Changing a nanobody against a Hymenobacter DUF86 protein

The target is a DUF86 domain-containing protein from Hymenobacter: MHIRDEVLFLQRCRSAYELGTIIHDETLSRAVVRSLEIIGEATKHVPLAWRDAYSQVQWKGIAGIRDRMIHHYFDIDFEIVAAVLENDLDTLGKTVALMLSELIDNPLHFS

The starting nanobody, numbered sequentially along its chain: QVQLQESGGGSVQPGGSLTLSCAASGYTPGILLVGWFRQAPGKENEGVAAIRIPGGTTTYADSVKGRFTISRDNAKDTVYLRMNSLKPEDTAIYYCASRTVSPRPVSIEKYWGQGTQVTVSS

Here is the predicted structure of the unmutated complex.
């Protein structure tokens, strides 16, 4: 699942670098923005029933993240980027892990 | 919270048919999976059939494949177990159960109905 891979990457970046370093390094900032775009697009493909069930995630905001962080003339709003990295990323990661675990759990076993 | 209510149980002769219903109420958007389980006296609880609410994928125990069908009403809050070619060994209390996302705190929770008796005898 693309969302899990991107969340793991972003968590590694957050752990390895200060936010200021991420924002000001051309390579890191481009990688982070690209990962958030991939997450936003992939979120649109999560079935509505799953998004409704896992309501702790701000699905609408994540699905629209490109529009939220990229302004006219492709200026990037790094305050949005920082907010997602600090406030939304871990909840999304935990939620995707629960979704994947549910998909592989034996449907005929309620332990 | 989710509340599950079974109905449709009863007595039938071998070879007969019954359809069980499981009506869900409460926080039904969180339901991910509904299953039917059965327990005969002195035996362990056995998973019979399940349906994943997203996608509609069905799973059956080997002991009921080809005889039982699990399905879901398009209205989305009722799940059915159609039982055909019933045998005496199908006699049990049948339980509807769900795996459901609880949003605060986030977790997978399990909810059980009260059960409905199915008896297959001459």
């Amino acid at each position: 699942m693309h969302i899990r891979d991107e969340v793991l990457f972003l968590q590694r970046c957050r752990s390895a670098y200060e936010l200021g370093t991420i924002i000001h390094d051309e390579t890191l900032s481009r990688a982070v923005v690209r990962s958030l775009e991939i997450i936003g697009e992939a979120t649109k493909h999560v079935p509505l029933a799953w998004r409704d069930a896992y309501s702790q995630v701000q699905w609408k905001g994540i699905a629209g993240i490109r529009d939220r962080m990229i302004h006219h003339y492709f200026d990037i709003d790094f305050e949005i980027v920082a907010a997602v990295l600090e406030n939304d990323l871990d909840t999304l990661g935990k939620t995707v892990a629960l979704m994947l675990s549910e998909l592989i759990d034996n449907p005929l076993h309620f332990s | 919270q989710v509340q599950l209510q079974e109905s449709g149980g009863g007595s039938v002769q071998p070879g007969g048919s019954l359809t069980l219903s499981c009506a869900a109420s409460g926080y039904t958007p969180g339901i991910l999976l509904v299953g039917w389980f059965r327990q005969a006296p002195g035996k362990e609880n056995e998973g019979v059939a399940a349906i994943r609410i997203p996608g509609g994928t069905t799973t059956y125990a080997d002991s009921v494949k080809g005889r039982f069908t699990i399905s879901r009403d398009n209205a989305k809050d009722t799940v059915y177990l159609r039982m055909n070619s019933l045998k005496p060994e199908d006699t049990a209390i049948y339980y509807c159960a769900s795996r459901t996302v609880s949003p605060r705190p986030v977790s997978i929770e399990k909810y059980w109905g009260q059960g409905t008796q199915v008896t297959v005898s001459s």

All structures here are computed, and every verdict on binding is derived from them rather than measured.

Q: Are the changes V101G and I108G predicted to make this nanobody a better or a worse binder?

A: A worse binder, so the starting design remains the template, the best design so far, on which each variant is built. In the binder's CDR3, V101 rests against target A53 and Y54, while I108 grazes target Y54 and L98. With two glycines, no reliable binding arrangement emerges. Lost nonpolar surface or a floppier loop could be responsible, at either position.

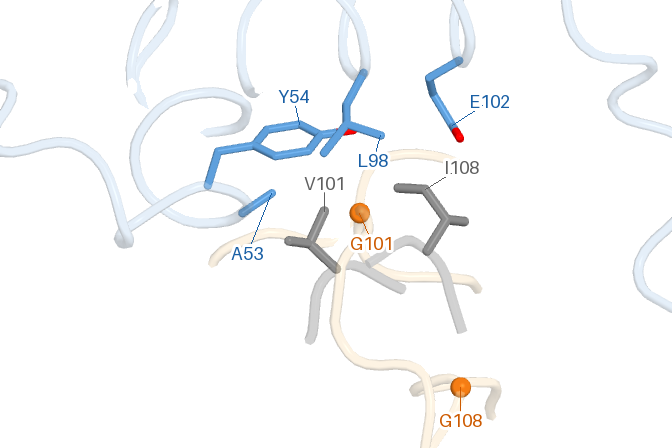
V101G and I108G beside target A53, Y54, L98 and E102, with old side chains gray, new ones orange and target residues blue. Each close-up shows one of several predicted models, with close polar atoms joined by dashes; a bond that most other predictions lack is treated as absent in the text.

Q: Could S102N cost the binder some of its predicted grip on the target?

A: No, the modelled grip stays about as before, and the template is unchanged. Neither serine nor asparagine makes a lasting contact from this CDR3 position, which probably explains why the polar swap matters little.

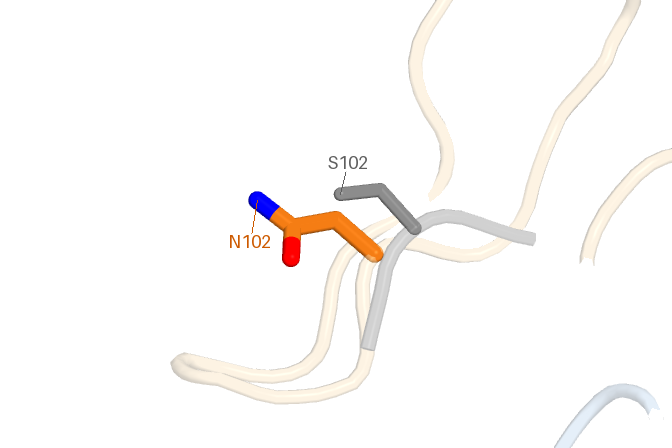
S102N, with no target residue near enough to draw.

Q: Which direction does predicted binding move with S98W and V101L?

A: Downward, and both changes are dropped. In the template's CDR3, S98 only brushes target F110, and V101 lies against target A53 and Y54. The variant cannot be placed on the target with confidence. Tryptophan adds much bulk and leucine branches differently from valine, but their effects cannot be separated.

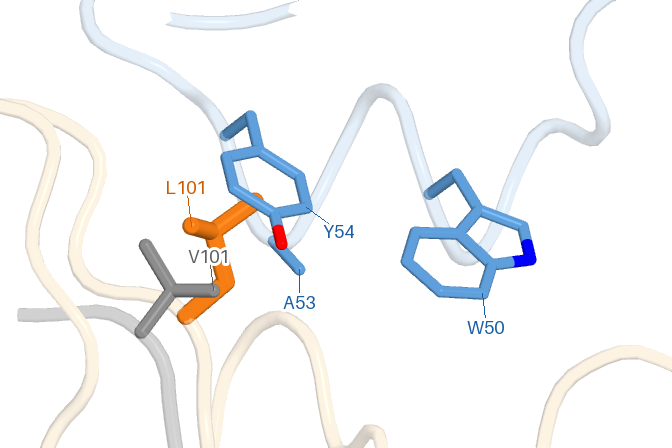
V101L laid onto the template's pose, with target W50, A53 and Y54.

Q: Would P29R and R52I help or hurt the modelled interaction?

A: Hurt, so the template stands. P29 in CDR1 only skims target D52 and A53. R52 in CDR2, however, forms a salt bridge with target E102 and hydrogen bonds to the target backbone at E102 and D105. Isoleucine can do neither, a plausible reason why the variant finds no convincing position, though P29R may contribute.

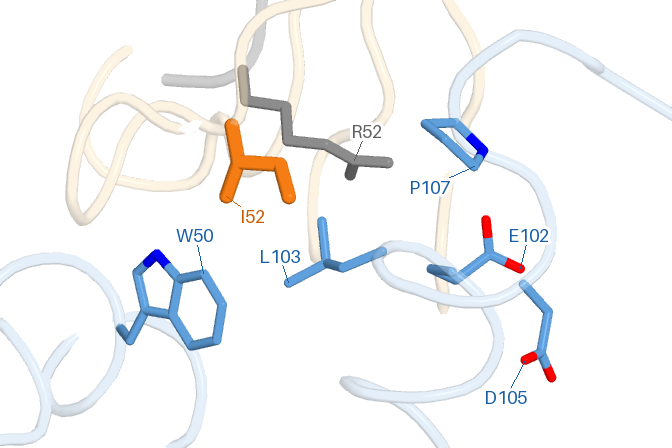
R52I with target W50, E102, L103, D105 and P107.

Q: Is V101I expected to give a better or a worse binder?

A: Neither; it stays comparable, and the template keeps valine. Isoleucine preserves this CDR3 position's packing against target Y54, though not against A53. Both side chains are nonpolar and branch close to the backbone, which may be enough here.

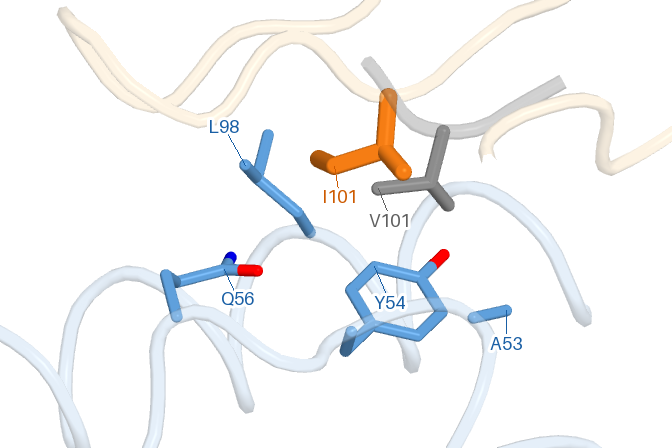
V101I with target A53, Y54, Q56 and L98.

Q: Could P54I and G55E cost the binder some of its computed grip?

A: No, the predicted grip tightens, and both CDR2 changes enter the template. I54 sits against target A49 and W50, as proline did, and E55 now leans on W50, where glycine had no stable contact. Isoleucine may fit this nonpolar helical patch better, and glutamate's methylene groups may cover more of the tryptophan ring. Neither change can claim the gain alone.

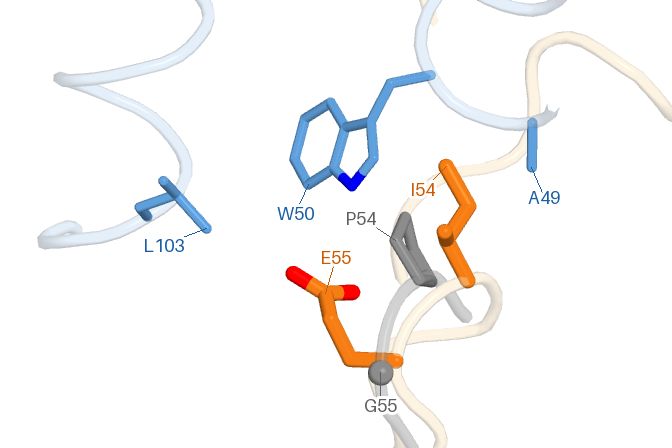
P54I and G55E with target A49, W50 and L103.

Q: Which way does computed binding go with P29L and I54W?

A: Sharply downward, and neither is kept. P29 in CDR1 has only a glancing contact with target A53, whereas I54 in CDR2 fits against target A49 and W50. No dependable complex is predicted for the variant. Tryptophan may be too large for a site that accepts proline and isoleucine, although the leucine could share the blame.

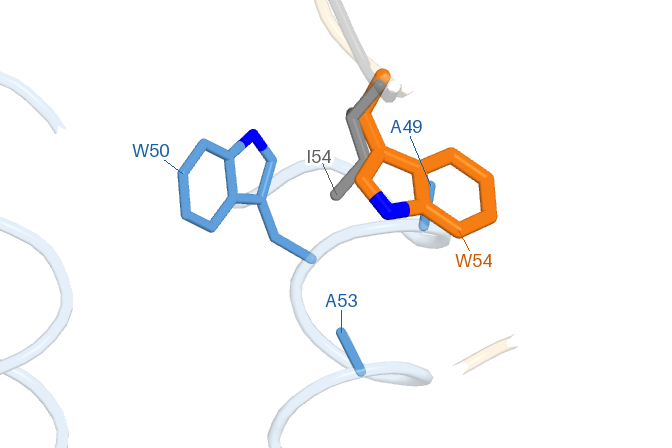
I54W laid onto the template's pose, with target A49, W50 and A53.

Q: Would L33Y and P103S help or hurt the predicted interaction?

A: Hurt, leaving the template as it is. L33 in CDR1 makes nonpolar contact with target P107 and F110, and P103 in CDR3 lightly meets target S55 and Q56. The variant's placement is too uncertain to read new contacts from. One change enlarges an interface side chain and the other frees a loop's backbone, but this variant cannot tell which matters.

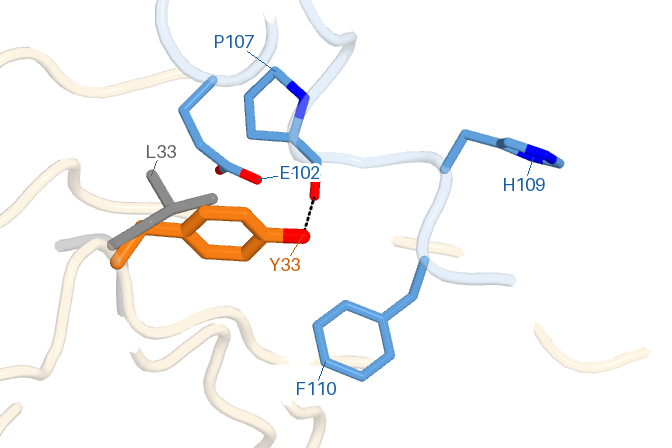
L33Y with target E102, P107, H109 and F110.

Q: Do P29S and P105K turn the template into a better or a worse predicted binder?

A: A better one, and both are carried forward. S29 in CDR1 grazes target A53 just as proline did. K105 in CDR3 just reaches target Q56, where proline had no consistent partner. Nearby, binder V106 gains packing against target T95, and binder I108 against target L98. Removing one or both prolines may let the loops settle closer to the target.

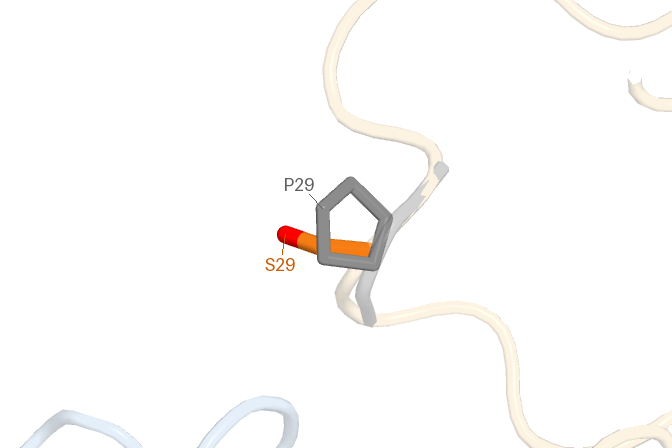
P29S, with no target residue within drawing range.

Q: Could G30R and L32F cost some of the modelled grip?

A: Yes, the predicted grip loosens greatly, and both CDR1 changes are discarded. In the template, G30 hardly meets target A53, while L32 nestles against target Y54 and E102. The variant has no trustworthy binding position. An aromatic ring may not fit leucine's space, or arginine may disturb a turn that relies on glycine.

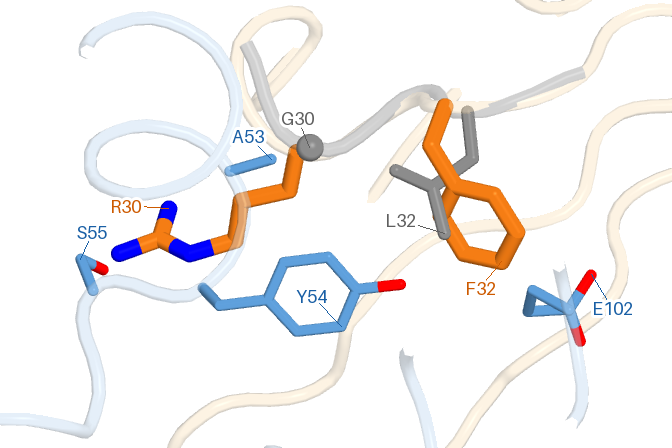
L32F and G30R with target A53, Y54, S55 and E102.

Q: In which direction is binding expected to move with L33Y and S98L?

A: Nowhere; it stays about flat, and the template takes neither. Y33 in CDR1 keeps leucine's contacts with target P107 and F110 and adds a hydrogen bond to the P107 backbone. L98 in CDR3, like serine, only brushes F110. Binder F37, P103 and K110 gain packing against target H109, Q56 and S111 respectively, but binder V106 leaves target T95 and L98, so gains and losses may cancel. Tyrosine can evidently fit at position 33, which suggests that its earlier setback involved P103S or the different template.

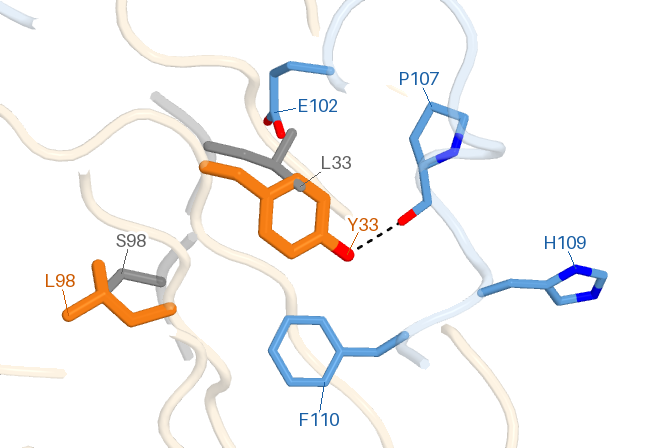
L33Y and S98L with target E102, P107, H109 and F110.

Q: Would S98F and S107I help or hurt the computed interaction?

A: Hurt, so both CDR3 changes are left behind. Like the serines they replace, F98 scarcely reaches target F110 and I107 scarcely reaches target L98. Binder R52 and P103 pick up target P107 and Q56 respectively, but binder E55 loses target W50, and binder V106 loses target T95 and L98. The extra bulk seems to shift other contacts while adding little of its own.

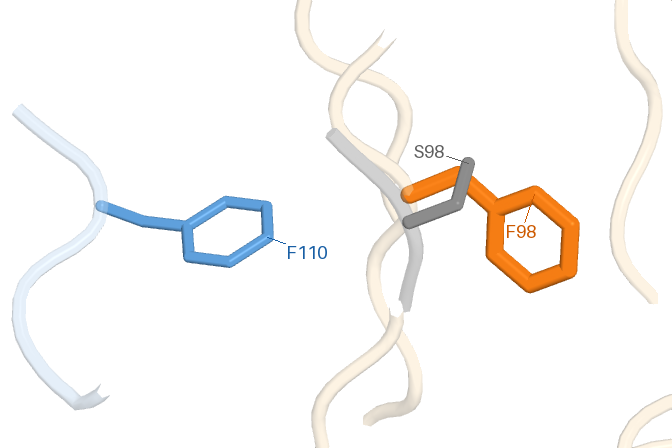
S98F with target F110.

Q: Is the binder predicted to be better or worse with S29F and L32F?

A: Far worse, and the template stays. In CDR1, S29 skims target A53 and L32 lies against target Y54 and E102; with two phenylalanines, no credible complex emerges. This variant and the earlier one containing L32F fare very badly, which points toward crowding at position 32, though neither tests that change alone.

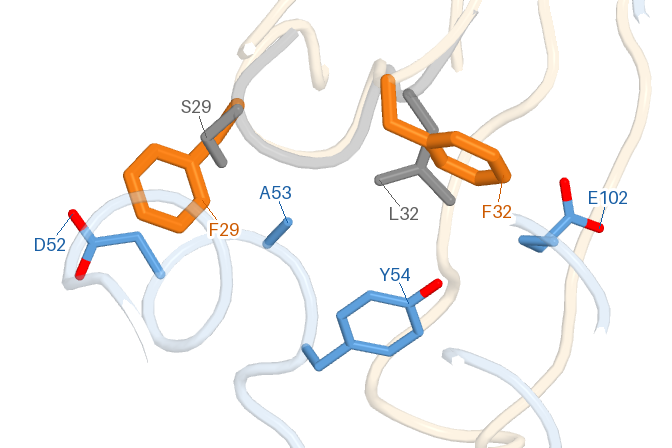
L32F and S29F laid onto the template's pose, with target D52, A53, Y54 and E102.

Q: Could R104S cost the binder any of its expected grip?

A: No, the computed grip is much the same, and arginine stays in the template. Neither residue holds a steady contact from this CDR3 position, so arginine's positive charge appears to contribute little.

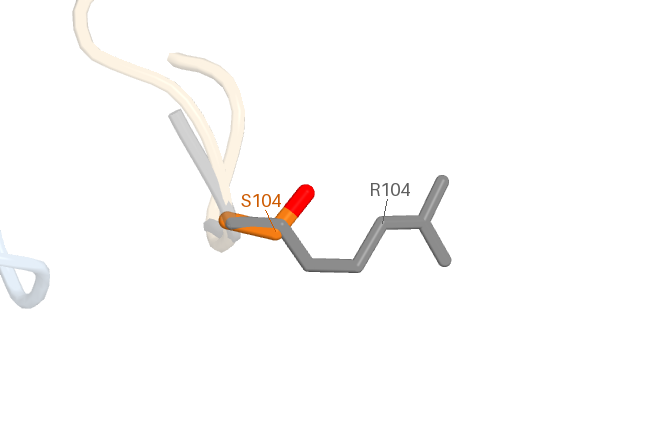
R104S, with no target residue close enough to show.

Q: Which direction does modelled binding take with Y27F?

A: Upward, and F27 joins the template. Y27 in CDR1 hydrogen bonds to the backbone of target A53, whereas phenylalanine, lacking the hydroxyl, only grazes target D52, A53 and S55. Elsewhere, binder R52 regains a salt bridge to target E102 that had lapsed, and binder P103 settles against target Q56, while binder V106 gives up target T95 and L98. Releasing one hydrogen bond may allow a better overall seating.

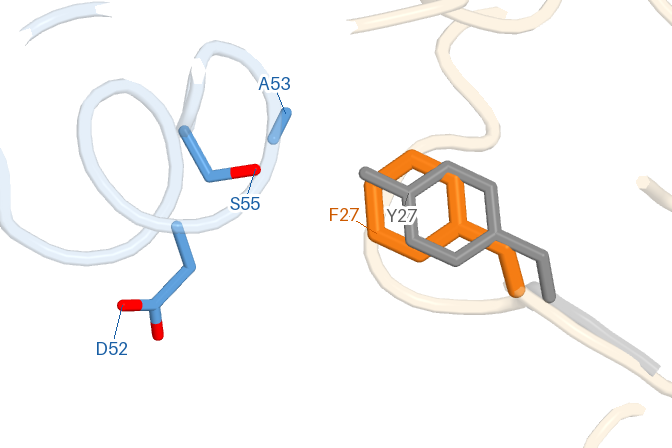
Y27F with target D52, A53 and S55.

Q: Would F27Y and E55Y be expected to help or hurt the interaction?

A: Hurt, so the template keeps F27 and E55. Y27 in CDR1 restores the hydrogen bond to the target's A53 backbone. Y55 in CDR2 packs against target W50, as glutamate did, and also hydrogen bonds to it. Yet binder I108 loses its packing against target E102. Undoing the favorable Y27F could account for the decline, so the effect of E55Y remains unclear.

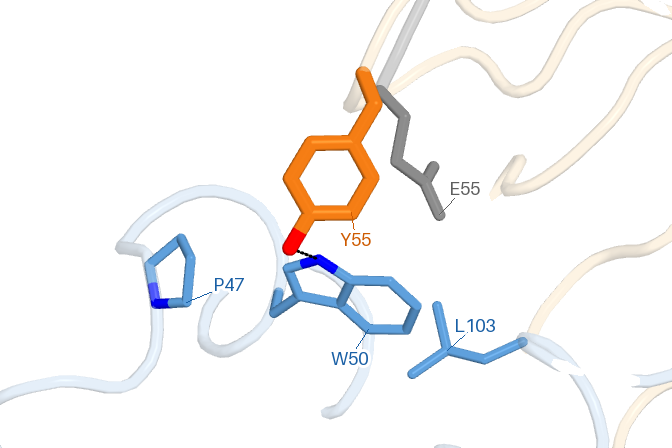
E55Y with target P47, W50 and L103.

Q: Do P103Q and S107F make for a better or a worse binder in the predictions?

A: A much worse one, and neither CDR3 change is adopted. Q103 loses proline's contact with target Q56, and F107, like serine, only skims target L98. Binder R52 gains packing against target L103 but loses its salt bridge to E102, and binder K110 loses its hydrogen bond to the target's S111 backbone. Either change might reshape CDR3 enough to disturb these polar links.

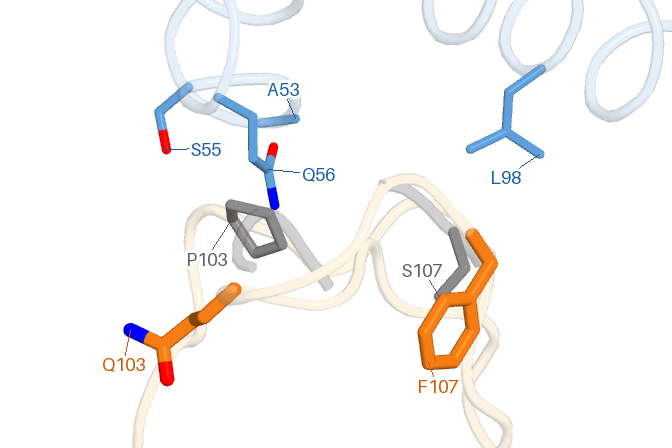
P103Q and S107F with target A53, S55, Q56 and L98.

Q: Could R52H and V106A cost the binder some of its predicted grip?

A: Yes, the modelled grip loosens, and the template takes neither change. H52 in CDR2 only brushes target E102 and P107, giving up arginine's salt bridge to E102 and its hydrogen bonds to the E102 and D105 backbone. A106 in CDR3 still rests against target Q56 and K94, as valine does. Elsewhere, binder K105 gains a backbone hydrogen bond to target K94, and binder I108 loses its packing against E102. The shorter, mostly uncharged histidine seems the likelier cause, though it is not tested alone.

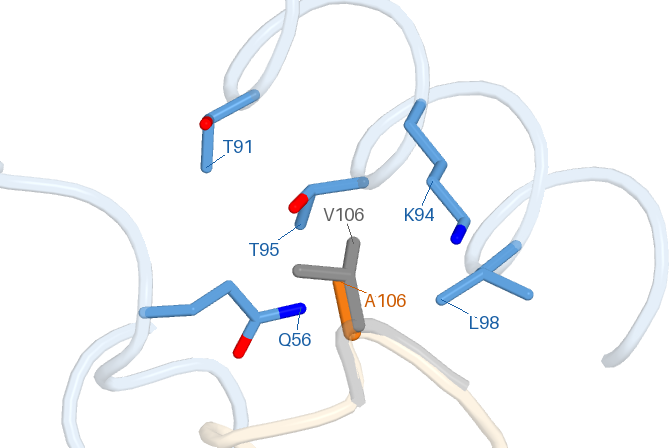
V106A with target Q56, T91, K94, T95 and L98.

Q: Which direction does computed binding move with S107Y?

A: Steeply downward, so serine stays. Tyrosine engages target L98 no more than serine does, yet other contacts disappear: binder R52's salt bridge to target E102, binder R99's packing against E102, and binder P103's packing against target Q56. This lone change suggests that bulk at CDR3 position 107 unsettles the wider interface, consistent with the variants carrying isoleucine or phenylalanine there.

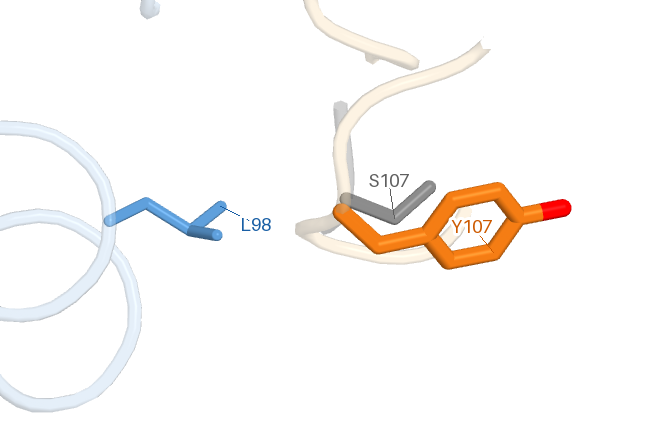
S107Y with target L98.

The best design overall carries Y27F, P29S, P54I, G55E and P105K. Its interface is modelled with confidence, and it is predicted to bind far better than the starting nanobody. Its sequence is: QVQLQESGGGSVQPGGSLTLSCAASGFTSGILLVGWFRQAPGKENEGVAAIRIIEGTTTYADSVKGRFTISRDNAKDTVYLRMNSLKPEDTAIYYCASRTVSPRKVSIEKYWGQGTQVTVSS

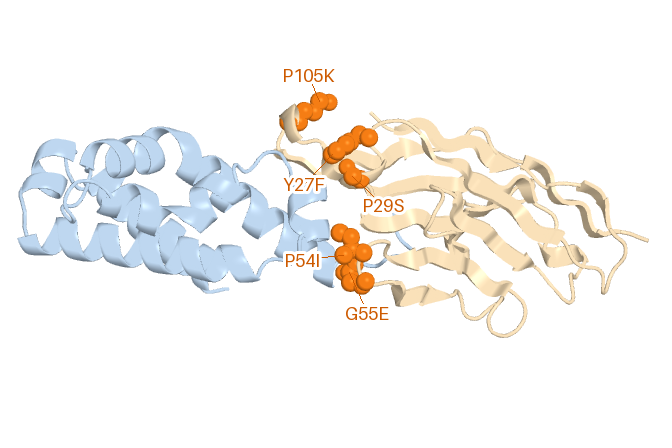
The whole final complex, with the target pale blue, the binder pale orange and the side chains that differ from the start as orange spheres.

Against this target, the predictions favor a binder with two arginines, R52 and R99, that form salt bridges with target E102 and hydrogen bond to the nearby target backbone. Nonpolar packing surrounds them. Binder L33, F37, A50, T59, A97 and W112 cradle target P107, L108 and F110, while binder K110 lies against F110 and hydrogen bonds to the target's S111 backbone. The helical patch from target A49 to Y54 is best met by medium-sized aliphatic side chains, binder L32, I54 and valine or isoleucine at 101, with binder E55 resting on target W50. In CDR3, P103, V106 and I108 between them cover target Q56, K94, L98 and E102.

At the edges of the interface, the predictions favor phenylalanine over tyrosine at binder position 27, the pair S29 and K105 over two prolines, and a small serine at 107. Binder positions 102 and 104 tolerate the polar swaps tried. The clearest thing to avoid is bulk at binder position 107. Replacing R52, putting large aromatic rings at binder positions 32 or 54, and stripping V101 and I108 to glycine also look unfavorable, although that evidence comes only from paired changes.